Designing a nanobody against a Lentzea N-acetyltransferase

A histidine stands out on one helix of this N-acetyltransferase from Lentzea, among acidic residues and a phenylalanine, with a strand running nearby. All structures and binding effects described here are computed, not measured.

Target sequence: MGFMRITNNEAESRYEAHEDDELVGFLDYRRVGESVLLVHTESLREGRGIGSKLAEFALHDLENDKVTVTCPFVKRYLEKHPDPRVTVR

Starting nanobody: QVQLQESGGGLVQAGGSLRLSCAASGGTFRLTNSGWFRQAPGKEREFVAASIGSGGTTYYADSVRGRFTISRDNAKNTVYLEMNSLKPEDTAVYYCAAVKAYDDRAPSESIYDFWGQGTQVTVSS

Co-folded model of the target and the binder:
Amino acid sequence: MGFMRITNNEAESRYEAHEDDELVGFLDYRRVGESVLLVHTESLREGRGIGSKLAEFALHDLENDKVTVTCPFVKRYLEKHPDPRVTVR
Amino acid sequence: QVQLQESGGGLVQAGGSLRLSCAASGGTFRLTNSGWFRQAPGKEREFVAASIGSGGTTYYADSVRGRFTISRDNAKNTVYLEMNSLKPEDTAVYYCAAVKAYDDRAPSESIYDFWGQGTQVTVSS
Repeated sequence: MGFMRITNNEAESRYEAHEDDELVGFLDYRRVGESVLLVHTESLREGRGIGSKLAEFALHDLENDKVTVTCPFVKRYLEKHPDPRVTVR
Repeated sequence: QVQLQESGGGLVQAGGSLRLSCAASGGTFRLTNSGWFRQAPGKEREFVAASIGSGGTTYYADSVRGRFTISRDNAKNTVYLEMNSLKPEDTAVYYCAAVKAYDDRAPSESIYDFWGQGTQVTVSS
């Protein structure tokens, strides 16, 4: 029964991944002006690809936003899944 | 404010085909995680089909598998239900549903936060 749910927790400014309603990872962001900065990713369960799922969801959710990536994890994700719309710093 | 609008319903003879459309409006909401449900008179609303995730994993109720196809047009922010080989038992109000989340419990209506008003499909014998 390991269902996965990924949402945007706007109150905490982070994307969250839950498995069976337990938090298993998050991707912190910061909204600065019209830009969204993806700043930190944490996976609380190893070997599950949670960080990659968070990055995929966040980049898709933010497809109409100006996005800057400073998070090392998302930078690595983009090396494997290029997205020319985002700025990497 | 997300709004979903179904279209394409109508009257069709058994064995016929229809394509339902669902369009979303209201800011930047995308139909990435969306599905179709239906409710026949006197029955509970039931799952028909869903498309979940950016890769578009599809789910189908057994009663429609092989006859119905869900698809998505991201450019138009629209999800479709292509219904072929229609039967009188497919007669129902069809609802589009969506959620601004990835959730792999696609057949469960409880995960969907946004619902259209429905479009009537009537299949005559």

Numbering is sequential along each chain, with no antibody scheme. At the start, the nanobody's CDR3 loop lies along target residues Phe3 to Ile6, while CDR1 and CDR2 meet the target's Glu56, His60 and Glu63. Every mutation is in the nanobody, and each variant is built from and compared with the best design so far.

1. Briefly: what does Thr32→Ile/Asn33→Arg/Ile111→Tyr do to binding? It sharply impairs predicted binding, and the variant cannot be placed reliably. Isoleucine lacks the hydroxyl that lets Thr32 hydrogen-bond to the target's His60. The other two mutations add bulk at marginal contacts and may share the blame.

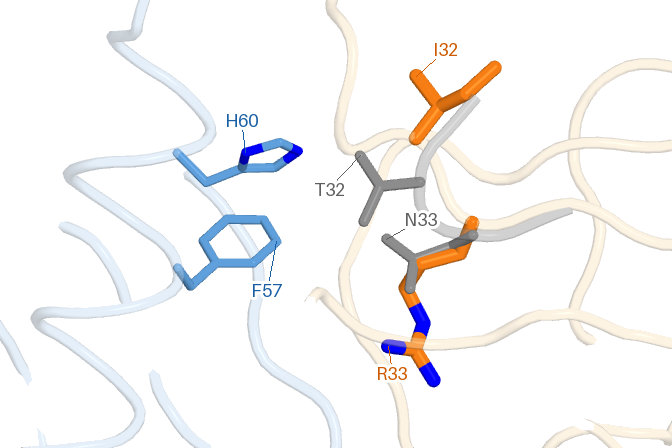
Thr32→Ile/Asn33→Arg overlaid on the earlier pose near target Phe57 and His60, with old side chains gray, new ones orange and target residues blue. The close-ups each come from a single predicted structure, whose polar contacts are dashed; some don't hold up in repeat predictions, and the text doesn't count them.

2. Does Thr32→Ser/Arg105→Leu improve binding, or is it a liability? It is a serious predicted liability, with no dependable pose. Serine keeps the hydroxyl but offers less surface to the target's His60. Leucine removes a positive charge near target Arg5, but may not reproduce Arg105's packing on target Phe3.

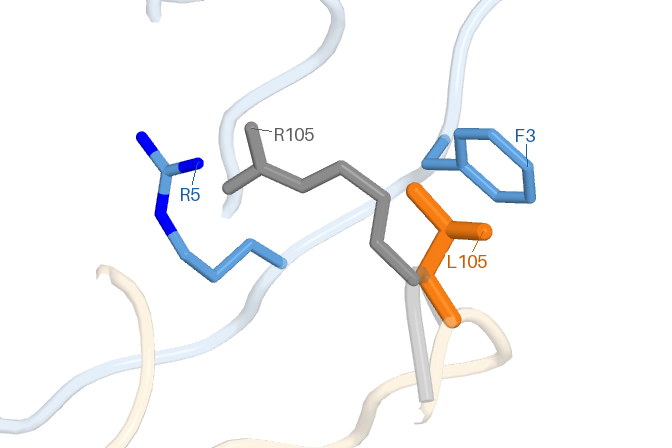
Arg105→Leu beside target Phe3 and Arg5.

3. Does Ser54→Tyr/Asp113→Trp cost us anything in binding? Yes, much of the predicted binding is lost. Tyr54 gives up serine's hydrogen bond to target Glu56 and rests on target His60, apparently displacing the nanobody's Thr32, which loses its contacts there. Trp113 finds no lasting partner.

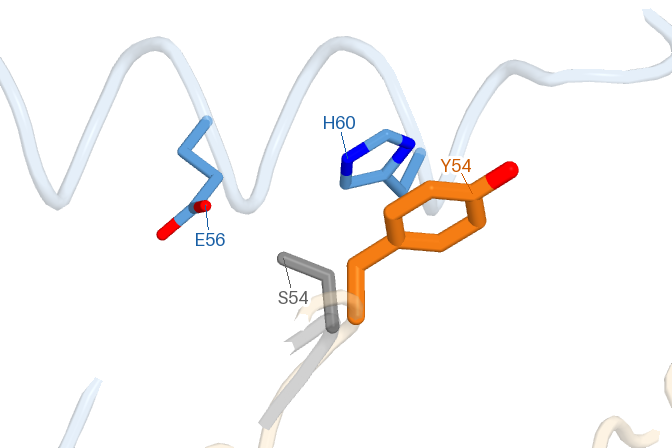
Ser54→Tyr beside target Glu56 and His60.

4. Does the Arg30→Lys/Tyr102→Pro variant lose affinity? Yes, predicted affinity falls steeply and the pose becomes uncertain. Tyr102 packs against the target's Met4, Ile6 and Phe57 and pairs with the Ile6 backbone. Proline has neither the aromatic ring nor a backbone NH. Lysine at least keeps the charge that Arg30 offers target Glu63.

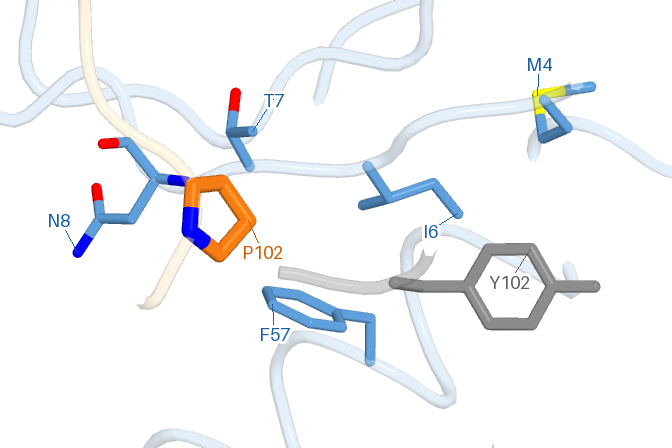
Tyr102→Pro overlaid on the earlier pose near target Met4, Ile6 and Phe57.

5. How does Ser54→Tyr/Asp104→Gly/Ile111→Phe affect binding? It badly impairs modelled binding, and no convincing complex forms. Tyrosine again replaces a small hydrogen-bonding partner of target Glu56. Glycine removes the Asp104 side chain, which packs on target Phe3 and Met4, and may loosen the loop.

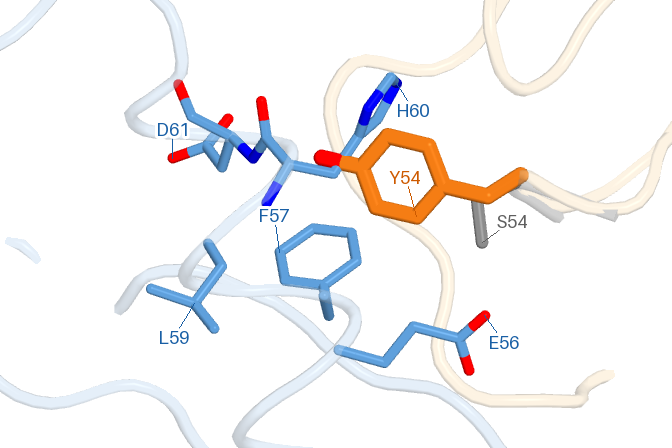
Ser54→Tyr overlaid on the earlier pose near target Glu56 and His60.

6. Is Ala101→Pro/Tyr102→Gly an improvement or a liability? It is a major predicted liability, leaving the placement unresolved. Glycine strips away the ring that covers target Ile6 and Phe57. Proline, replacing an alanine that lies against target Arg5, may also distort the neighboring backbone pairing.

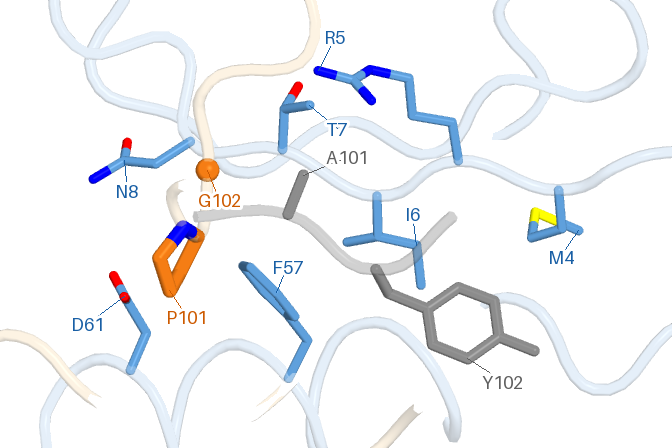
Ala101→Pro/Tyr102→Gly overlaid on the earlier pose near target Arg5, Ile6 and Phe57.

7. Does Tyr102→Ser/Ile111→Phe cost any binding? Yes, the computed loss is large, again without a trustworthy pose. Ile111 only grazes target Arg5, so Tyr102 is the likelier cause. Serine keeps a hydroxyl but cannot cover the target's hydrophobic patch.

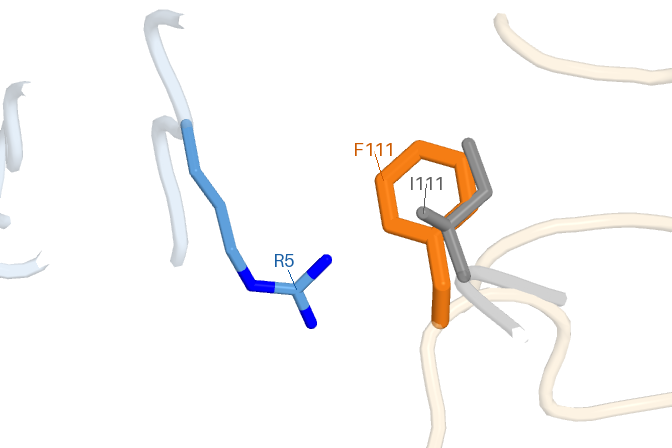
Ile111→Phe overlaid on the earlier pose near target Arg5.

8. Does the Leu31→Phe/Pro107→Glu variant lose affinity? No, it gains predicted affinity and becomes the best design so far. Neither old residue touches the target steadily, and of the new ones only Phe31 brushes target His60. The nanobody's Thr32 shifts from His60 to target Phe57, so CDR1 may be settling differently.

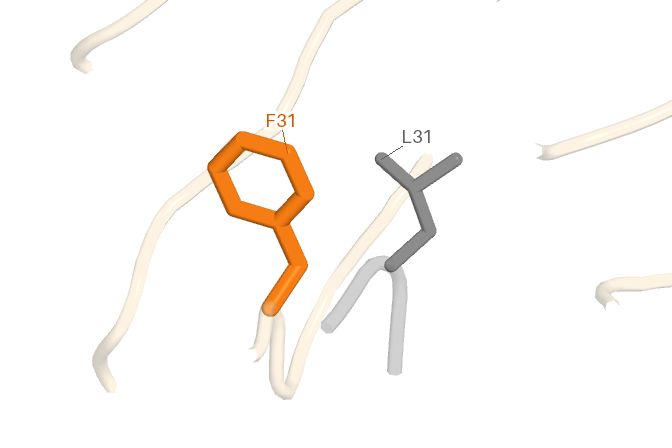
Leu31→Phe, with no target residue close enough to be drawn.

9. Briefly: what does Phe31→Leu/Thr32→Ser/Asp104→Glu do? It has essentially no predicted effect and is not kept. Glu104 preserves aspartate's contacts and adds a salt bridge to target Arg48, while Leu31 packs on target His60. Perhaps offsetting this, nanobody residues 32, 54 and 102 lose packing on target Phe57, His60 and Met4, respectively.

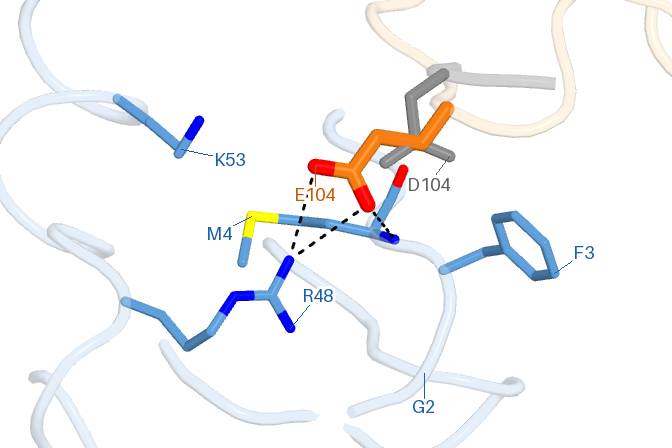
Asp104→Glu beside target Phe3, Met4 and Arg48.

10. Does Asp103→Arg/Arg105→Glu help binding or hurt it? It is predicted to hurt greatly, and no reliable pose emerges. Asp103 forms a salt bridge with the target's Arg5, so arginine there probably turns attraction into repulsion. An acid at 105, in place of the arginine on target Phe3, does not compensate.

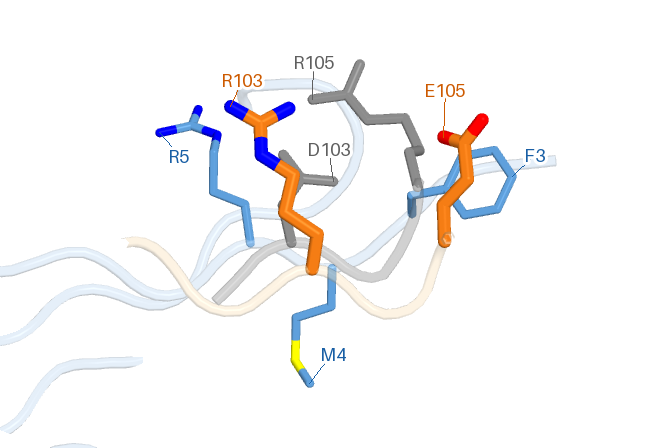
Asp103→Arg/Arg105→Glu beside target Phe3 and Arg5.

11. Does Ser54→Asp/Ala101→Ile cost us anything? Yes, modelled binding drops heavily, with no settled placement. Aspartate puts a negative charge where serine hydrogen-bonds to the target's acidic Glu56. Isoleucine may crowd the space where Ala101 lightly meets the target's strand and Phe57.

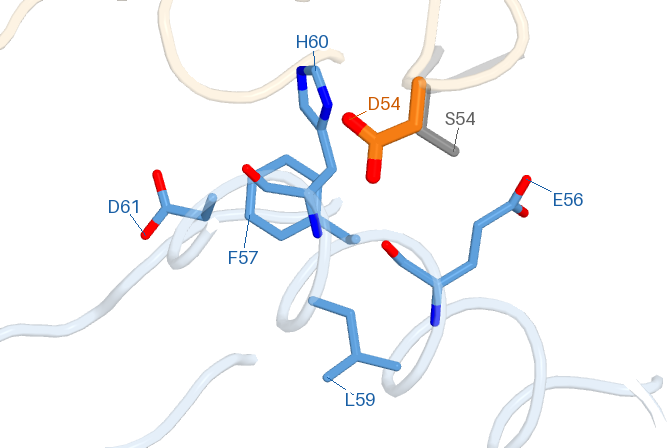
Ser54→Asp overlaid on the earlier pose near target Glu56 and His60.

12. Does Phe31→Leu/Lys100→Asn/Tyr102→Arg lose affinity? Yes, far weaker affinity is predicted, and the pose is doubtful. Phe31 and Lys100 make only glancing contacts. The likelier problem is replacing Tyr102 with a charged group against the target's nonpolar Met4, Ile6 and Phe57.

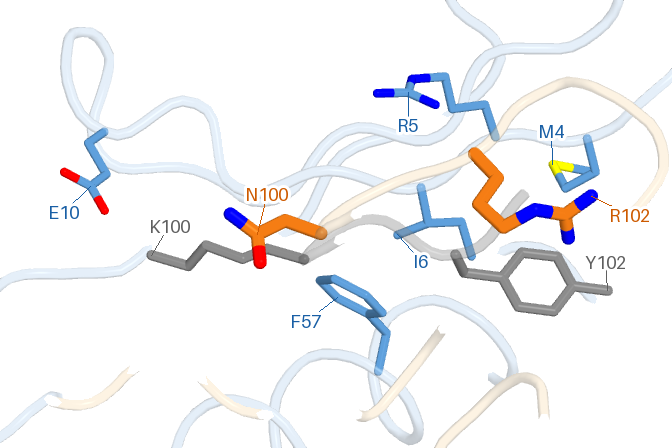
Lys100→Asn/Tyr102→Arg overlaid on the earlier pose near target Ile6, Glu10 and Phe57.

13. What does Ser54→His/Asp104→Ile do to binding? It strongly impairs predicted binding. His54 still packs on target Glu56 and His60 but loses the hydrogen bond to Glu56. Ile104 keeps the backbone pairing with target Met4, yet loses its packing there and has no side-chain oxygen to bond with that backbone.

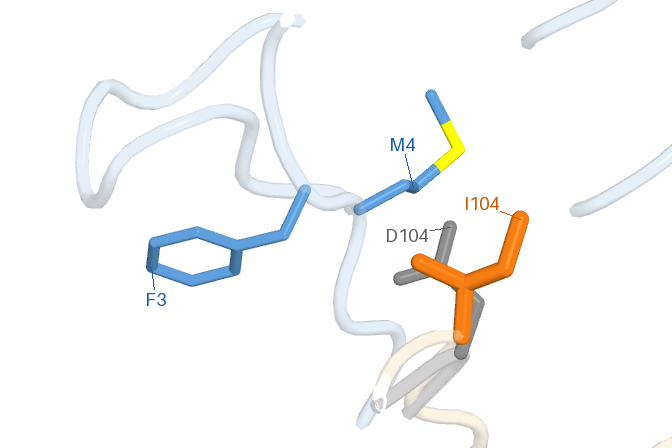
Asp104→Ile beside target Phe3 and Met4.

14. Is Val99→Ile/Asp103→Thr/Asp104→Asn a gain or a liability? It is a large computed liability. Asn104 keeps aspartate's contacts and also bonds to the target's Gly2 backbone, while residue 99 still only skims target Arg5. Thr103 packs on target Phe3 and Arg5 but forfeits the salt bridge, suggesting that extra contacts cannot replace the lost charges.

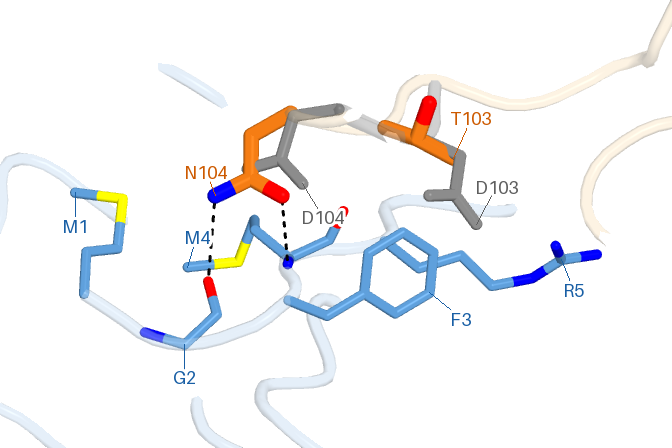
Asp103→Thr/Asp104→Asn beside target Gly2, Phe3, Met4 and Arg5.

15. Is there a binding cost to Asn33→Gln/Asp104→Ala/Arg105→Glu? Yes, a severe one is predicted, and the complex is poorly defined. Asn33 has no stable contact to lose. Alanine cannot make Asp104's side-chain bond to the target's Met4 backbone, and glutamate may pack less well than Arg105 on target Phe3.

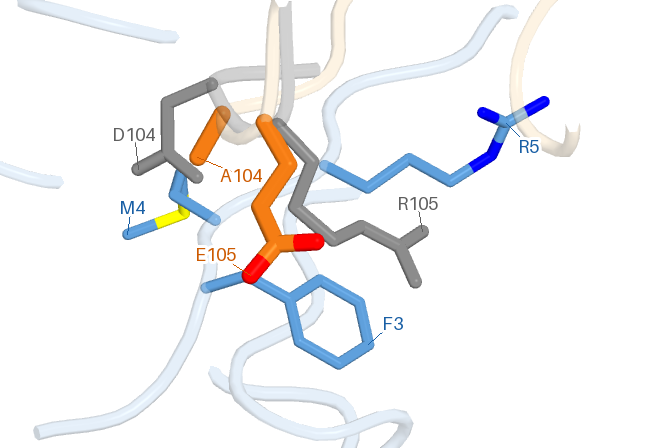
Asp104→Ala/Arg105→Glu overlaid on the earlier pose near target Phe3, Met4 and Arg5.

16. Does the Thr32→Ser/Glu107→Ala variant lose affinity? No, predicted affinity rises, and both mutations are carried forward. Ser32 keeps threonine's packing on target Phe57, and the nanobody's Arg30 now leans on target His60. Residue 107 stays clear of the target. Since Ser32 has also appeared in neutral and much weaker variants, its effect is hard to assign.

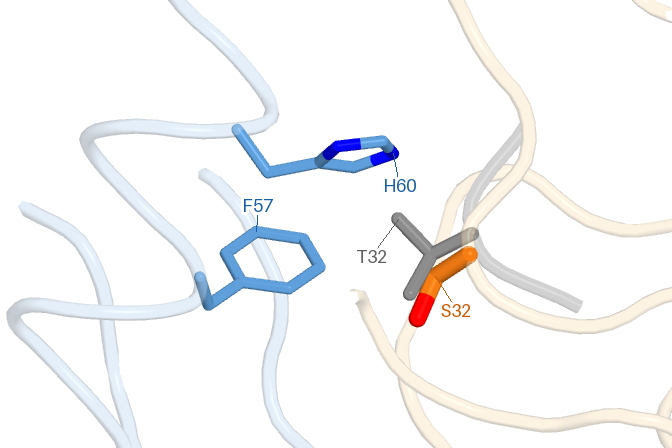
Thr32→Ser beside target Phe57 and His60.

17. Briefly: what does Ser34→Met/Ser54→Ala/Asp104→Glu do? It improves predicted binding, and all three mutations are kept. Ala54 packs on target Glu56 and His60 without serine's hydrogen bond, so that bond seems dispensable. Glu104 retains aspartate's hold on target Phe3 and Met4, and residue 34 remains out of contact. The nanobody's framework Asn74 now reaches His60, but no single mutation can be credited.

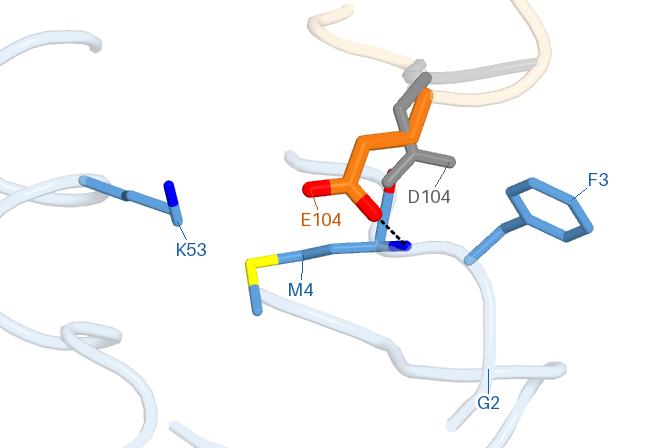
Asp104→Glu beside target Phe3 and Met4.

This last variant is the best overall, with a confidently modelled interface and far better predicted binding than the start. It carries Leu31→Phe/Thr32→Ser/Ser34→Met/Ser54→Ala/Asp104→Glu/Pro107→Ala.

Final nanobody: QVQLQESGGGLVQAGGSLRLSCAASGGTFRFSNMGWFRQAPGKEREFVAASIGAGGTTYYADSVRGRFTISRDNAKNTVYLEMNSLKPEDTAVYYCAAVKAYDERAASESIYDFWGQGTQVTVSS

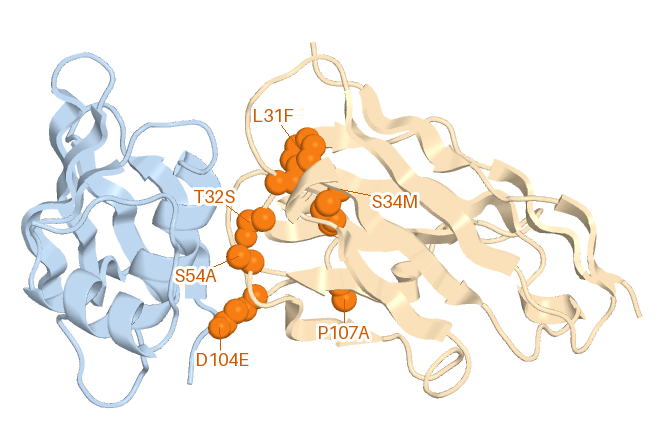
The final complex, with the target pale blue, the nanobody pale orange and side chains that differ from the start as orange spheres.

What does this target want from a binder? Because mutations always come in groups, the preferences at each position are inferences. Along the target's strand, the predictions favor backbone pairing with Met4 and Ile6, supported by four nanobody side chains. Tyr102 lays an aromatic ring on Ile6 and Phe57, Asp103 pairs with Arg5, an acid at 104 bonds to the Met4 backbone, and Arg105 packs on Phe3.

On the target's helix, they favor small, uncharged nanobody residues: alanine or serine at 54 against Glu56 and His60, and serine or threonine at 32 against Phe57. The final model adds positive charges at the edges, with the nanobody's Arg30 paired to target Glu63 and its Lys100 to target Asp61.

The predictions argue against replacing the nanobody's Tyr102 or Arg105, removing the negative charge at 103 or 104, putting bulk or an acid at 54, and enlarging 101 or 111.